# Substitutions in a minibinder against an anti-anti-sigma factor

The target is an anti-anti-sigma factor from Streptosporangiales.

Target sequence: MTLLSIAIHPFHGFCLVRLAGDLAGDTREPWARTVDGDLLGSGRSRIVVDAARLGFCDLSGLRALMASQRRAEGMGGALRLIGVQGALARLIVVAQVVDQFPPYSGLAHASSWPRPP

Starting binder sequence: SDTLPEFIKKGQKLIKSLKNSFVAAYDSGKGHLSLKTSKKFLKKFKKYIKKAKARKDRKTAKGKDILKKLKAAYLYVLILYKEEKKAEANA

The two are predicted to dock like this:
């Protein structure tokens, strides 16, 4: 069974969230507690998610990312992705949300705030 | 020569055809686009992005938006193409 590993790296002006494992229905709750609870709940609304080590993502996982992104935007921030590949990249194309999750080339690009849409 | 709304509609149709191609690949059991199909999309997106950049209305809100969407779609196809090319080389 692959679990979701979430590592938080606070930086000045944003927070890096590094994922490994699976972001899916059975791991959505750890995501929500960490990102929605700890980060957004404490007012940190500028989030960069590194998905390079994410092995699997399903529609439930994508919906979790989208919900957290909407909340971050409502707080004046954003949720941006780097390292998008594999299942998540395919899912973003199939769900037609490429404009909501433009692929940033790396941390420097994704953390150059503010970036117009 | 397309109006901006017509240009946007055709660009969105191109993005939708990409989605439909992935759905078809998934339904057939492959789970990915062939390298040939991916290269075809890369060429189509590159060409359409070039047209978008050359438009006089490119700096309007809607002109910027369609260009952003086309670029994002292109980059996702490029990501997935590189993954499939690497997988084929290691097979």
């Amino acid at each position: 069974m692959t679990l979701l590993s979430i590592a938080i790296h606070p930086f000045h002006g944003f927070c890096l969230v590094r994922l490994a494992g699976d972001l899916a229905g059975d791991t959505r709750e750890p995501w929500a507690r960490t990102v929605d609870g700890d980060l957004l709940g404490s007012g940190r609304s500028r989030i960069v998610v590194d998905a390079a080590r994410l092995g699997f993502c399903d529609l439930s996982g994508l919906r979790a990312l989208m919900a957290s992104q909407r909340r971050a935007e409502g707080m004046g921030g954003a949720l941006r992705l780097i390292g998008v590949q594999g299942a998540l990249a395919r899912l973003i194309v199939v769900a037609q949300v490429v404009d909501q999750f433009p692929p940033y080339s790396g941390l420097a690009h994704a953390s150059s705030w503010p970036r117009p849409p | 020569s397309d109006t901006l709304p017509e240009f946007i509609k055709k660009g969105q149709k191109l993005i939708k055809s990409l989605k439909n191609s992935f759905v078809a690949a998934y339904d057939s059991g492959k789970g990915h686009l062939s390298l040939k199909t991916s290269k075809k999309f890369l060429k189509k997106f590159k060409k359409y992005i070039k047209k978008a950049k050359a438009r006089k209305d490119r700096k309007t809100a809607k002109g910027k938006d369609i260009l952003k969407k086309l670029k994002a779609a292109y980059l996702y196809v490029l990501i997935l193409y590189k993954e499939e090319k690497k997988a084929e080389a290691n097979a």

Every structure and binding outcome here is computed rather than measured.

## Step 1: Phe22 to Ile, Ala72 to Leu, Tyr76 to Pro

Problem: The binder's Phe22 rests on the target's Arg90, Val93 and Val94, and its Ala72 on Val98. Its Tyr76 contacts the target's Val84, Ala89, Ile92, Val93, Val98 and Pro103 and hydrogen-bonds to the Phe101 backbone. What would you expect these substitutions to do to binding?

Solution: They are predicted to weaken it greatly, and the starting design stays. No reliable complex emerges. Proline loses the tyrosine's reach and may disrupt the binder's third helix, though the other substitutions could contribute.

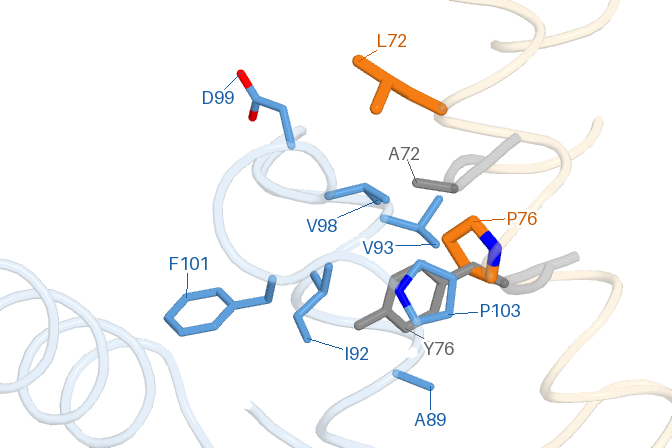
Tyr76 to Pro and Ala72 to Leu, with old side chains gray, new ones orange and target residues, including Val93 and Val98, blue. Dashes in these pictures mark polar contacts in a single prediction; some don't hold up in repeat predictions, and the text doesn't count them.

## Step 2: Ala72 to Ile, Ile79 to Thr

Problem: The binder's Ala72 touches the target's Val98, and its Ile79 the target's Pro103. Is this variant predicted to bind more strongly?

Solution: No, it appears much weaker in the prediction and is dropped. Its placement is uncertain. Isoleucine may crowd a tight spot, or threonine may cover Pro103 poorly.

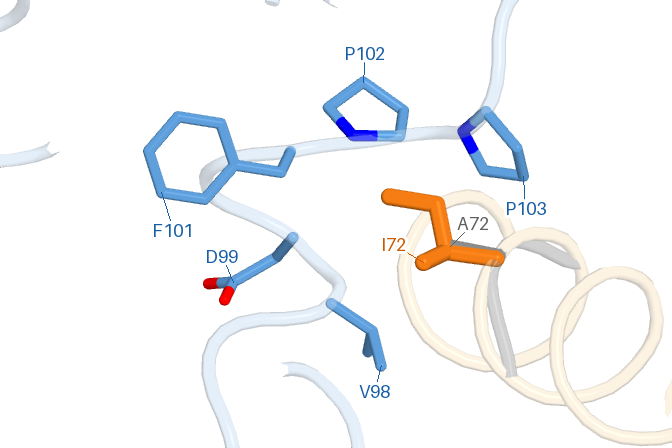
Ala72 to Ile, overlaid on the earlier pose, near the target's Val98 and Pro102.

## Step 3: Leu18 to Ile

Problem: Leu18, in the binder's first helix, lies against the target's Val93. Would one expect poorer binding with isoleucine?

Solution: No, comparable binding is expected, and leucine stays. Isoleucine keeps the contact, suggesting that either nonpolar shape serves.

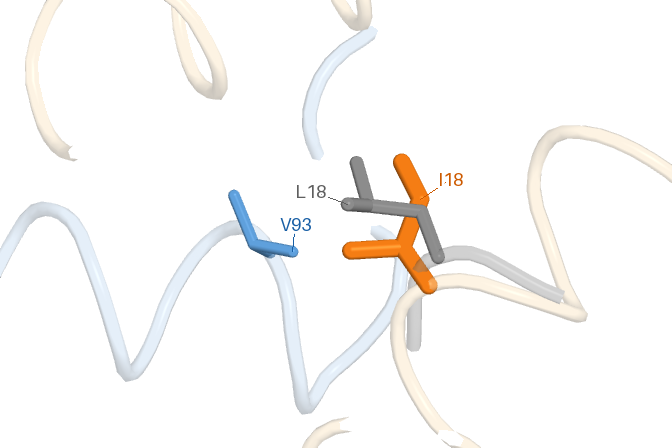
Leu18 to Ile beside the target's Val93.

## Step 4: Ile15 to Leu, Ser21 to Ala

Problem: Neither of these residues in the binder's first helix touches the target consistently. Would predicted binding be weaker or stronger?

Solution: Stronger, most likely, and this becomes the best design so far. Leu15 grazes the target's Gln96, Ala21 makes no steady contact, and the binder's Lys68 now touches the target's Asp99 and hydrogen-bonds to its backbone. Both new residues favor helices, so the benefit may be indirect.

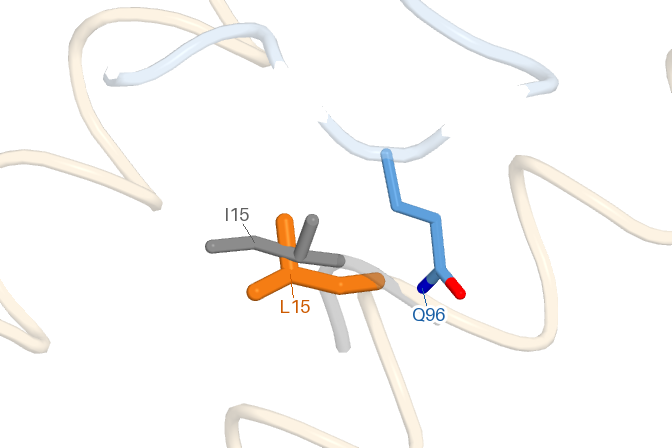
Ile15 to Leu near the target's Gln96.

## Step 5: Val23 to Phe

Problem: The binder's Val23 has no steady target contact. What would you expect a phenylalanine here to do to binding?

Solution: It is predicted to weaken binding sharply, so valine stays. The ring reaches the target's Val94, as does the binder's Phe22, while Lys68 loses its hydrogen bond. The added bulk may shift the binder unfavorably.

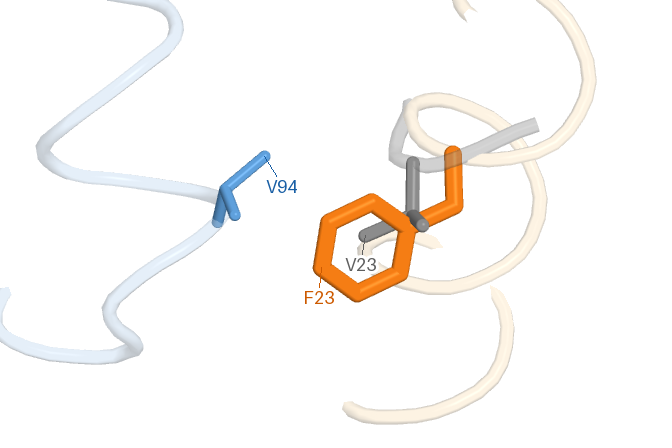
Val23 to Phe beside the target's Val94.

## Step 6: Lys68 to Met, Leu80 to Tyr

Problem: The binder's Lys68 hydrogen-bonds to the target's Asp99 backbone, and its Leu80 meets the target's Ala89 and Arg90. Is this variant predicted to bind more strongly?

Solution: No, it appears far weaker as modelled and is discarded. No dependable pose emerges. Methionine removes a positive charge near Asp99, and tyrosine's hydroxyl may fit poorly; either could be responsible.

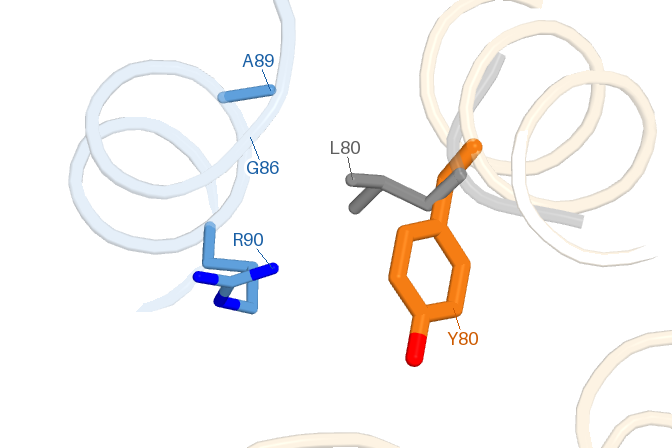
Leu80 to Tyr, overlaid on the earlier pose, by the target's Ala89 and Arg90.

## Step 7: Lys19 to Leu, Phe22 to Ser, Glu83 to Arg

Problem: The binder's Lys19 contacts the target's Val94 and Gln96, and its Phe22 contacts Arg90 and Val93. Its Glu83 touches the target's Gln85 and hydrogen-bonds to the Gly86 backbone. Would one expect poorer binding?

Solution: Yes, much weaker binding is predicted, and nothing is kept. The complex is poorly defined. Serine gives up nonpolar surface, and arginine may be repelled by the target's Arg90.

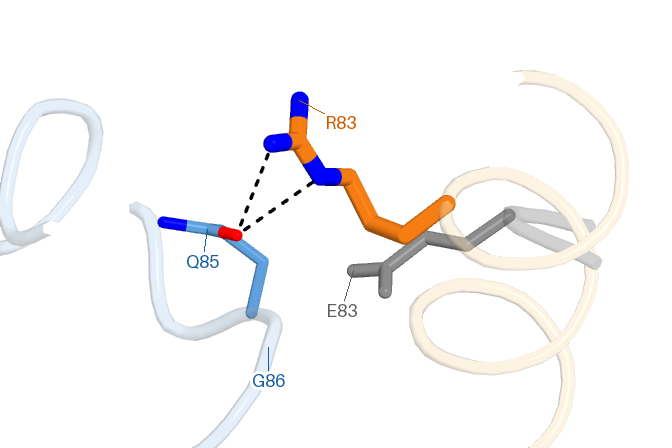
Glu83 to Arg near the target's Gln85 and Gly86.

## Step 8: Lys68 to Arg, Tyr76 to Asp

Problem: The binder's Lys68 engages the target's Asp99, while its Tyr76 covers the target's nonpolar patch around Ile92. Would predicted binding be weaker or stronger?

Solution: Much weaker, most likely, so neither is retained. The binder docks differently: Asp76 forms a salt bridge with the target's Arg90 and touches Val94, while Arg68 has no steady partner. Burying a charge in the original patch is probably too costly.

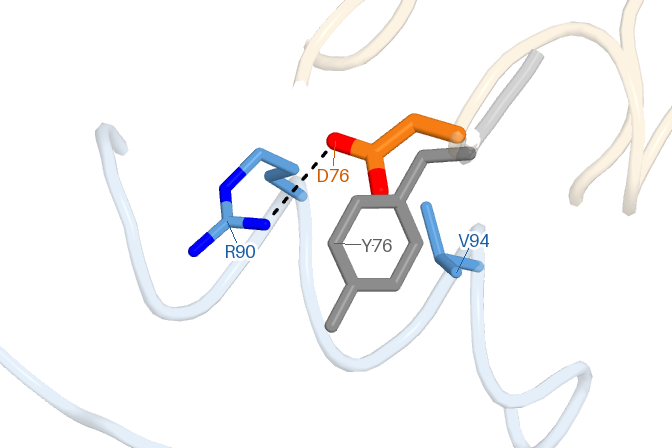
Tyr76 to Asp, with the old binder laid onto the new pose, by the target's Arg90 and Val94.

## Step 9: Asp65 to Lys, Lys68 to Tyr, Tyr76 to Leu

Problem: The binder's Asp65 sits near the like-charged target Asp99, its Lys68 bonds to that residue's backbone, and its Tyr76 fills the nonpolar patch. What would you expect of binding?

Solution: It is predicted to weaken, and the variant is dropped. Lys65 skims the target's Asp99, and Tyr68 contacts Asp99, Pro102 and Pro117 without the hydrogen bond. Leu76 keeps most of the patch but loses Val84 and the bond to Phe101, which may outweigh the relieved repulsion.

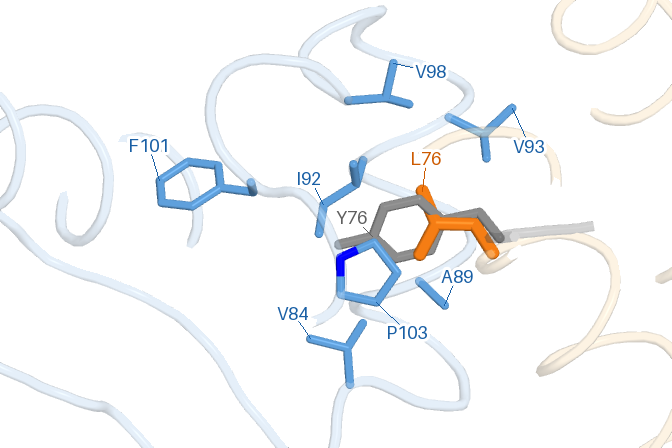
Tyr76 to Leu among the target's Val84, Ile92, Val98 and Phe101.

## Step 10: Phe22 to Val

Problem: The binder's Phe22 leans on the target's Arg90 and Val93. Is the valine variant predicted to bind more strongly?

Solution: Yes, it appears far stronger in the prediction and becomes the best design so far. Val22 meets the target's Val93 and Val94, and its compact side chain may let the helices settle together. The gain comes although the binder's Lys68 loses its hydrogen bond and Leu80 loosens its contacts.

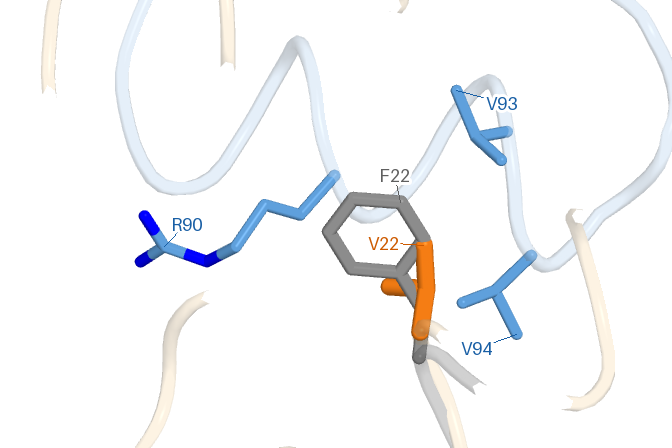
Phe22 to Val beside the target's Arg90, Val93 and Val94.

## Step 11: Lys16 to Ala, Lys19 to Glu, Leu75 to Met

Problem: The binder's Lys16 brushes the target's Gln96, its Lys19 contacts Val94 and Gln96, and its Leu75 rests on Pro103. Would one expect poorer binding?

Solution: Yes, far weaker binding is predicted, so all are discarded. No convincing pose is found. The charge reversal at position 19 is a plausible cause, but is not tested alone.

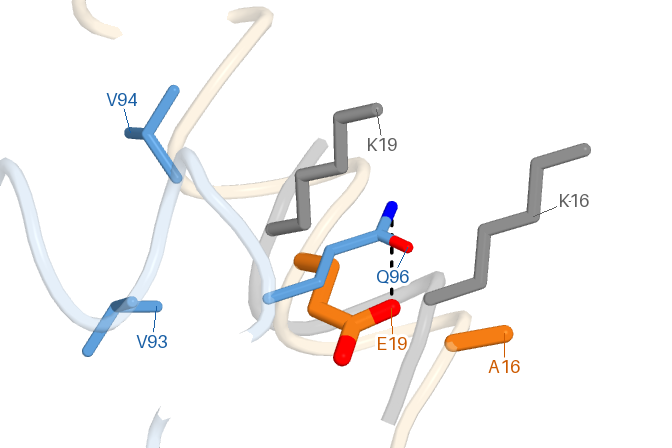
Lys19 to Glu and Lys16 to Ala near the target's Val94 and Gln96.

## Step 12: Ala72 to Pro, Tyr76 to Asp, Glu83 to Arg

Problem: These third-helix binder residues contact, respectively, the target's Val98, its nonpolar patch, and its Gln85 and Gly86. Would predicted binding be weaker or stronger?

Solution: Much weaker, most likely, and none is kept. The binder finds no reliable position. Proline may kink the helix, aspartate suits the patch poorly, and arginine may repel the target's Arg90.

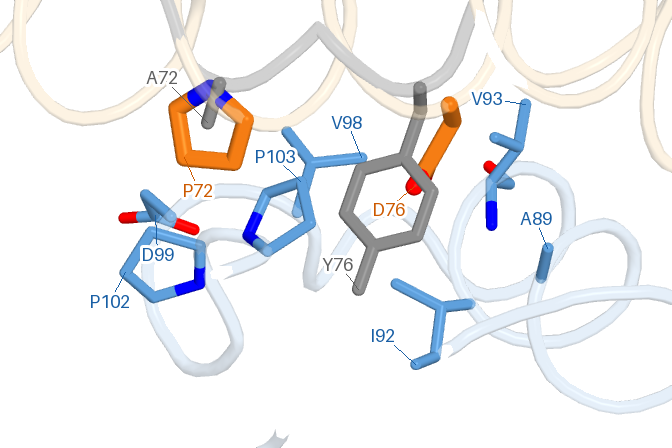
Tyr76 to Asp and Ala72 to Pro, overlaid on the earlier pose, near the target's Ile92 and Val98.

## Step 13: Leu15 to Thr, Lys16 to Gln, Val22 to Phe

Problem: The binder's Leu15 and Lys16 graze the target's Gln96, and its Val22 meets Val93 and Val94. What would you expect of binding?

Solution: It is expected to weaken greatly, and the variant is dropped. Thr15 and Gln16 still graze Gln96. Phe22 adds the target's Arg90, but the binder's Val23 loses contact with Val94. This agrees with step 10's preference for valine, though the other substitutions may matter.

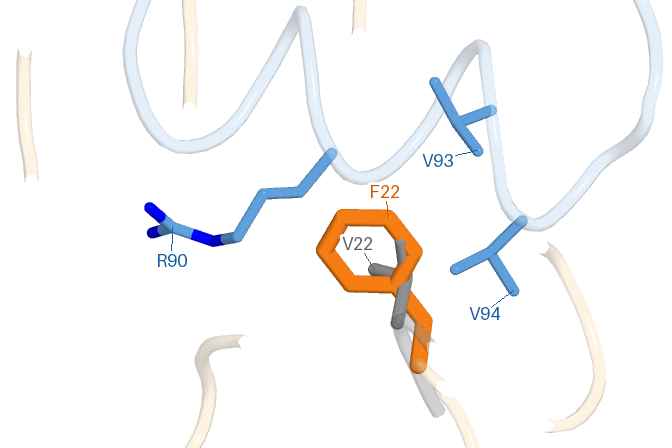
Val22 to Phe by the target's Arg90, Val93 and Val94.

## Step 14: Lys16 to Ser, Lys19 to Ile, Glu83 to Ile

Problem: Both binder lysines reach the target's Gln96, Lys19 also touches Val94, and Glu83 bonds to the target's Gly86 backbone. Is this variant predicted to bind more strongly?

Solution: No, it appears much weaker as modelled and is set aside. Its pose is uncertain. Isoleucine cannot reproduce glutamate's hydrogen bond or lysine's reach, and either loss could matter.

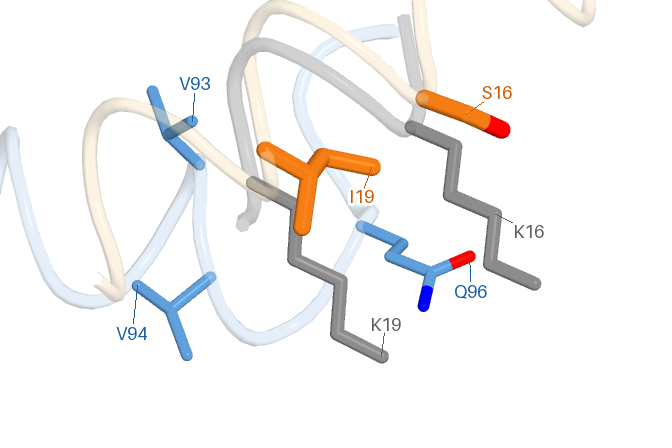
Lys19 to Ile and Lys16 to Ser near the target's Val94 and Gln96.

## Step 15: Lys51 to Gln

Problem: Lys51, in the binder's second helix, makes no steady target contact. Would one expect poorer binding with glutamine?

Solution: No, comparable binding is expected, and lysine stays. Glutamine also lies clear of the target, which probably explains the indifference.

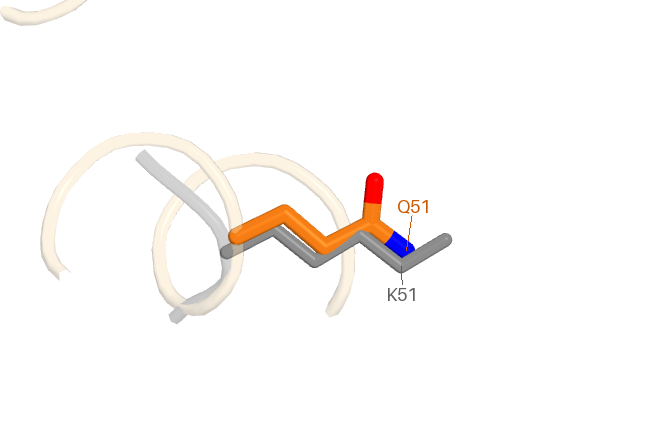
Lys51 to Gln, with no target residue close enough to draw.

## Step 16: Tyr26 to Met, Asp27 to Asn, Leu80 to Phe

Problem: The binder's Tyr26 brushes the target's Arg90, its Asp27 has no steady partner, and its Leu80 now only skims Ala89 and Arg90. Would predicted binding be weaker or stronger?

Solution: Stronger, most likely, giving a new best design so far. Phe80 presses on the target's Ala89, Arg90 and Val93, Met26 grazes Arg90 and Val94, and Asn27 stays free. The binder's Glu83 trades its Gln85 contact for a salt bridge with Arg90. Fuller packing and charge pairing may both help, but no substitution is isolated.

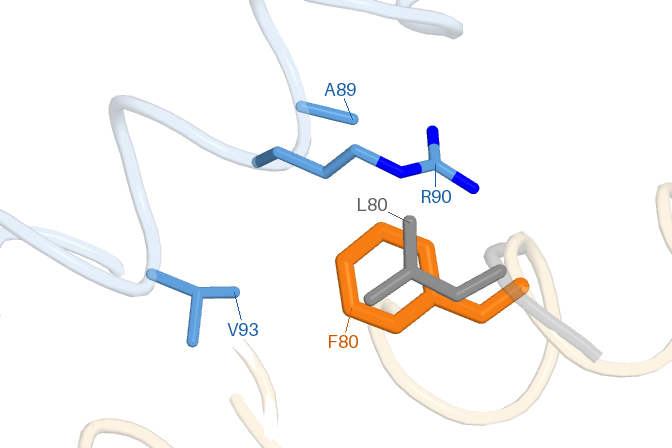
Leu80 to Phe against the target's Ala89, Arg90 and Val93.

## Step 17: Ile79 to Phe, Phe80 to Val, Glu83 to Leu

Problem: The binder's Ile79 touches the target's Pro103, its Phe80 covers Ala89, Arg90 and Val93, and its Glu83 bonds to Gly86 and Arg90. What would you expect of binding?

Solution: It is predicted to weaken sharply, so nothing is retained. No trustworthy complex forms. Valine likely leaves a gap, leucine cannot form a salt bridge, and Phe79 may crowd the target.

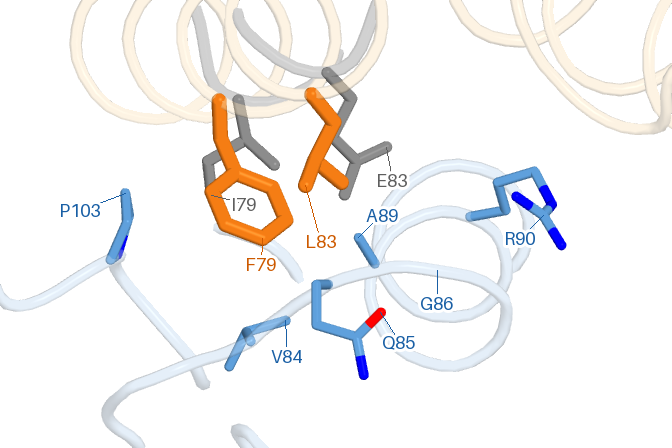
Ile79 to Phe and Glu83 to Leu near the target's Gly86, Arg90 and Pro103.

## Step 18: His32 to Glu, Tyr76 to Val

Problem: His32, in a binder loop, brushes the target's Arg90, while the binder's Tyr76 spans the nonpolar patch. Is this variant predicted to bind more strongly?

Solution: No, it appears far weaker in the prediction and is dropped. Val76 retains only the target's Ala89, Val93 and Pro103, Glu32 finds no steady partner, and Glu83's salt bridge disappears. New contacts elsewhere apparently cannot compensate; valine is probably too short for the patch.

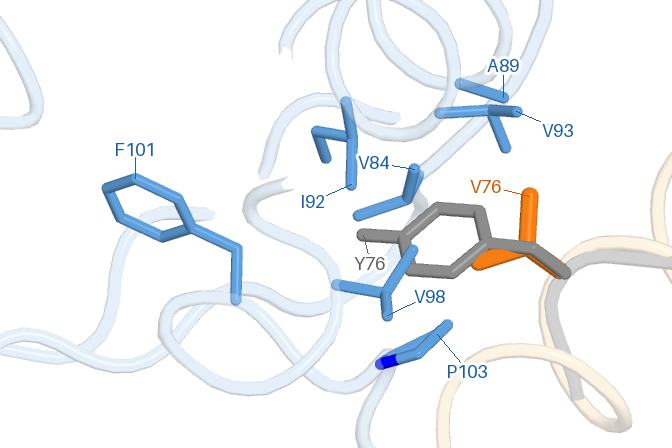
Tyr76 to Val among the target's Ala89, Val93, Phe101 and Pro103.

## Step 19: Ala72 to Leu, Ala73 to Gly, Leu75 to Pro

Problem: The binder's Ala72 meets the target's Val98 and Pro102, its Ala73 grazes Val98, and its Leu75 rests on Pro103. Would one expect poorer binding?

Solution: Yes, much weaker binding is predicted, and none is kept. Leu72 swaps the target's Val98 for Asp99, while Gly73 and Pro75 keep their partners. The binder's Val22 and Lys68 lose contacts, though its Glu84 pairs with the target's Arg90. Glycine and proline probably destabilize the helix, and leucine may displace it.

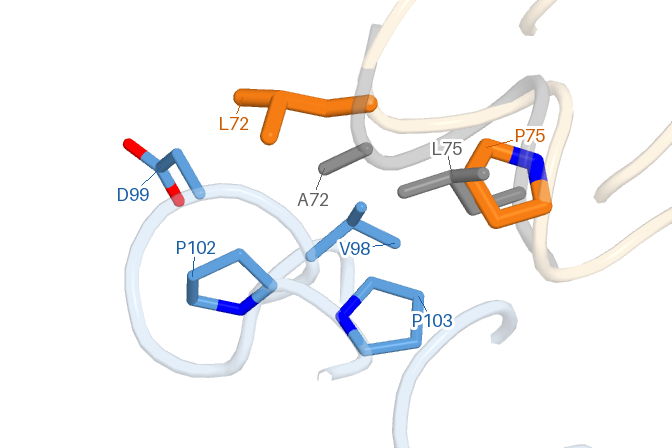
Ala72 to Leu and Leu75 to Pro near the target's Val98, Asp99, Pro102 and Pro103.

## What this target wants from a binder

The best design overall comes from step 16 and is predicted to bind far better than the start. It carries Ile15 to Leu, Ser21 to Ala, Phe22 to Val, Tyr26 to Met, Asp27 to Asn and Leu80 to Phe.

Final sequence: SDTLPEFIKKGQKLLKSLKNAVVAAMNSGKGHLSLKTSKKFLKKFKKYIKKAKARKDRKTAKGKDILKKLKAAYLYVLIFYKEEKKAEANA

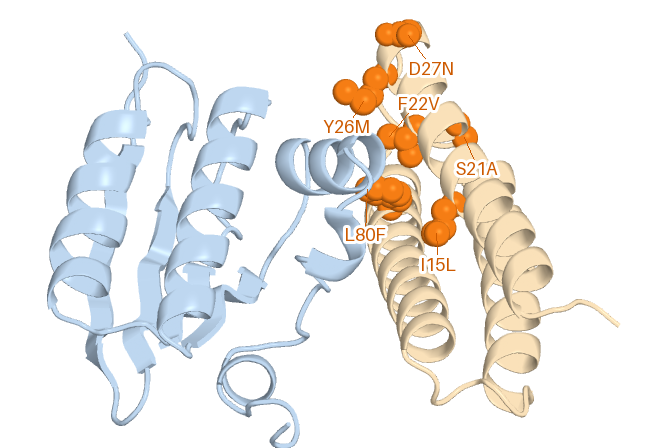
The final complex, with the target pale blue, the binder pale orange and the substituted side chains as orange spheres.

The predictions favor compact nonpolar side chains from the binder's first helix against the target's Val93 and Val94. Valine at 22 is the clearest single gain, valine beats phenylalanine at 23, and leucine or isoleucine serves at 18. The binder's Lys19 reaches across the target's Val94 to Gln96.

On the third helix, they favor Tyr76, which covers the nonpolar patch and bonds to the target's Phe101 backbone. Around it sit a small Ala72 against the target's Val98, nonpolar Leu75 and Ile79 on Pro103, and Phe80 over Ala89, Arg90 and Val93. At the edges, the binder's Lys68 and Lys69 meet the target's Asp99, and its acidic Glu83 engages Gly86 and Arg90. These preferences are less certain, since none of these positions is changed alone.

The predictions disfavor phenylalanine at binder positions 22 and 23 and, more tentatively, bulk at 72, a shorter or charged residue at 76, loss of Lys19 or Glu83, and proline in the third helix.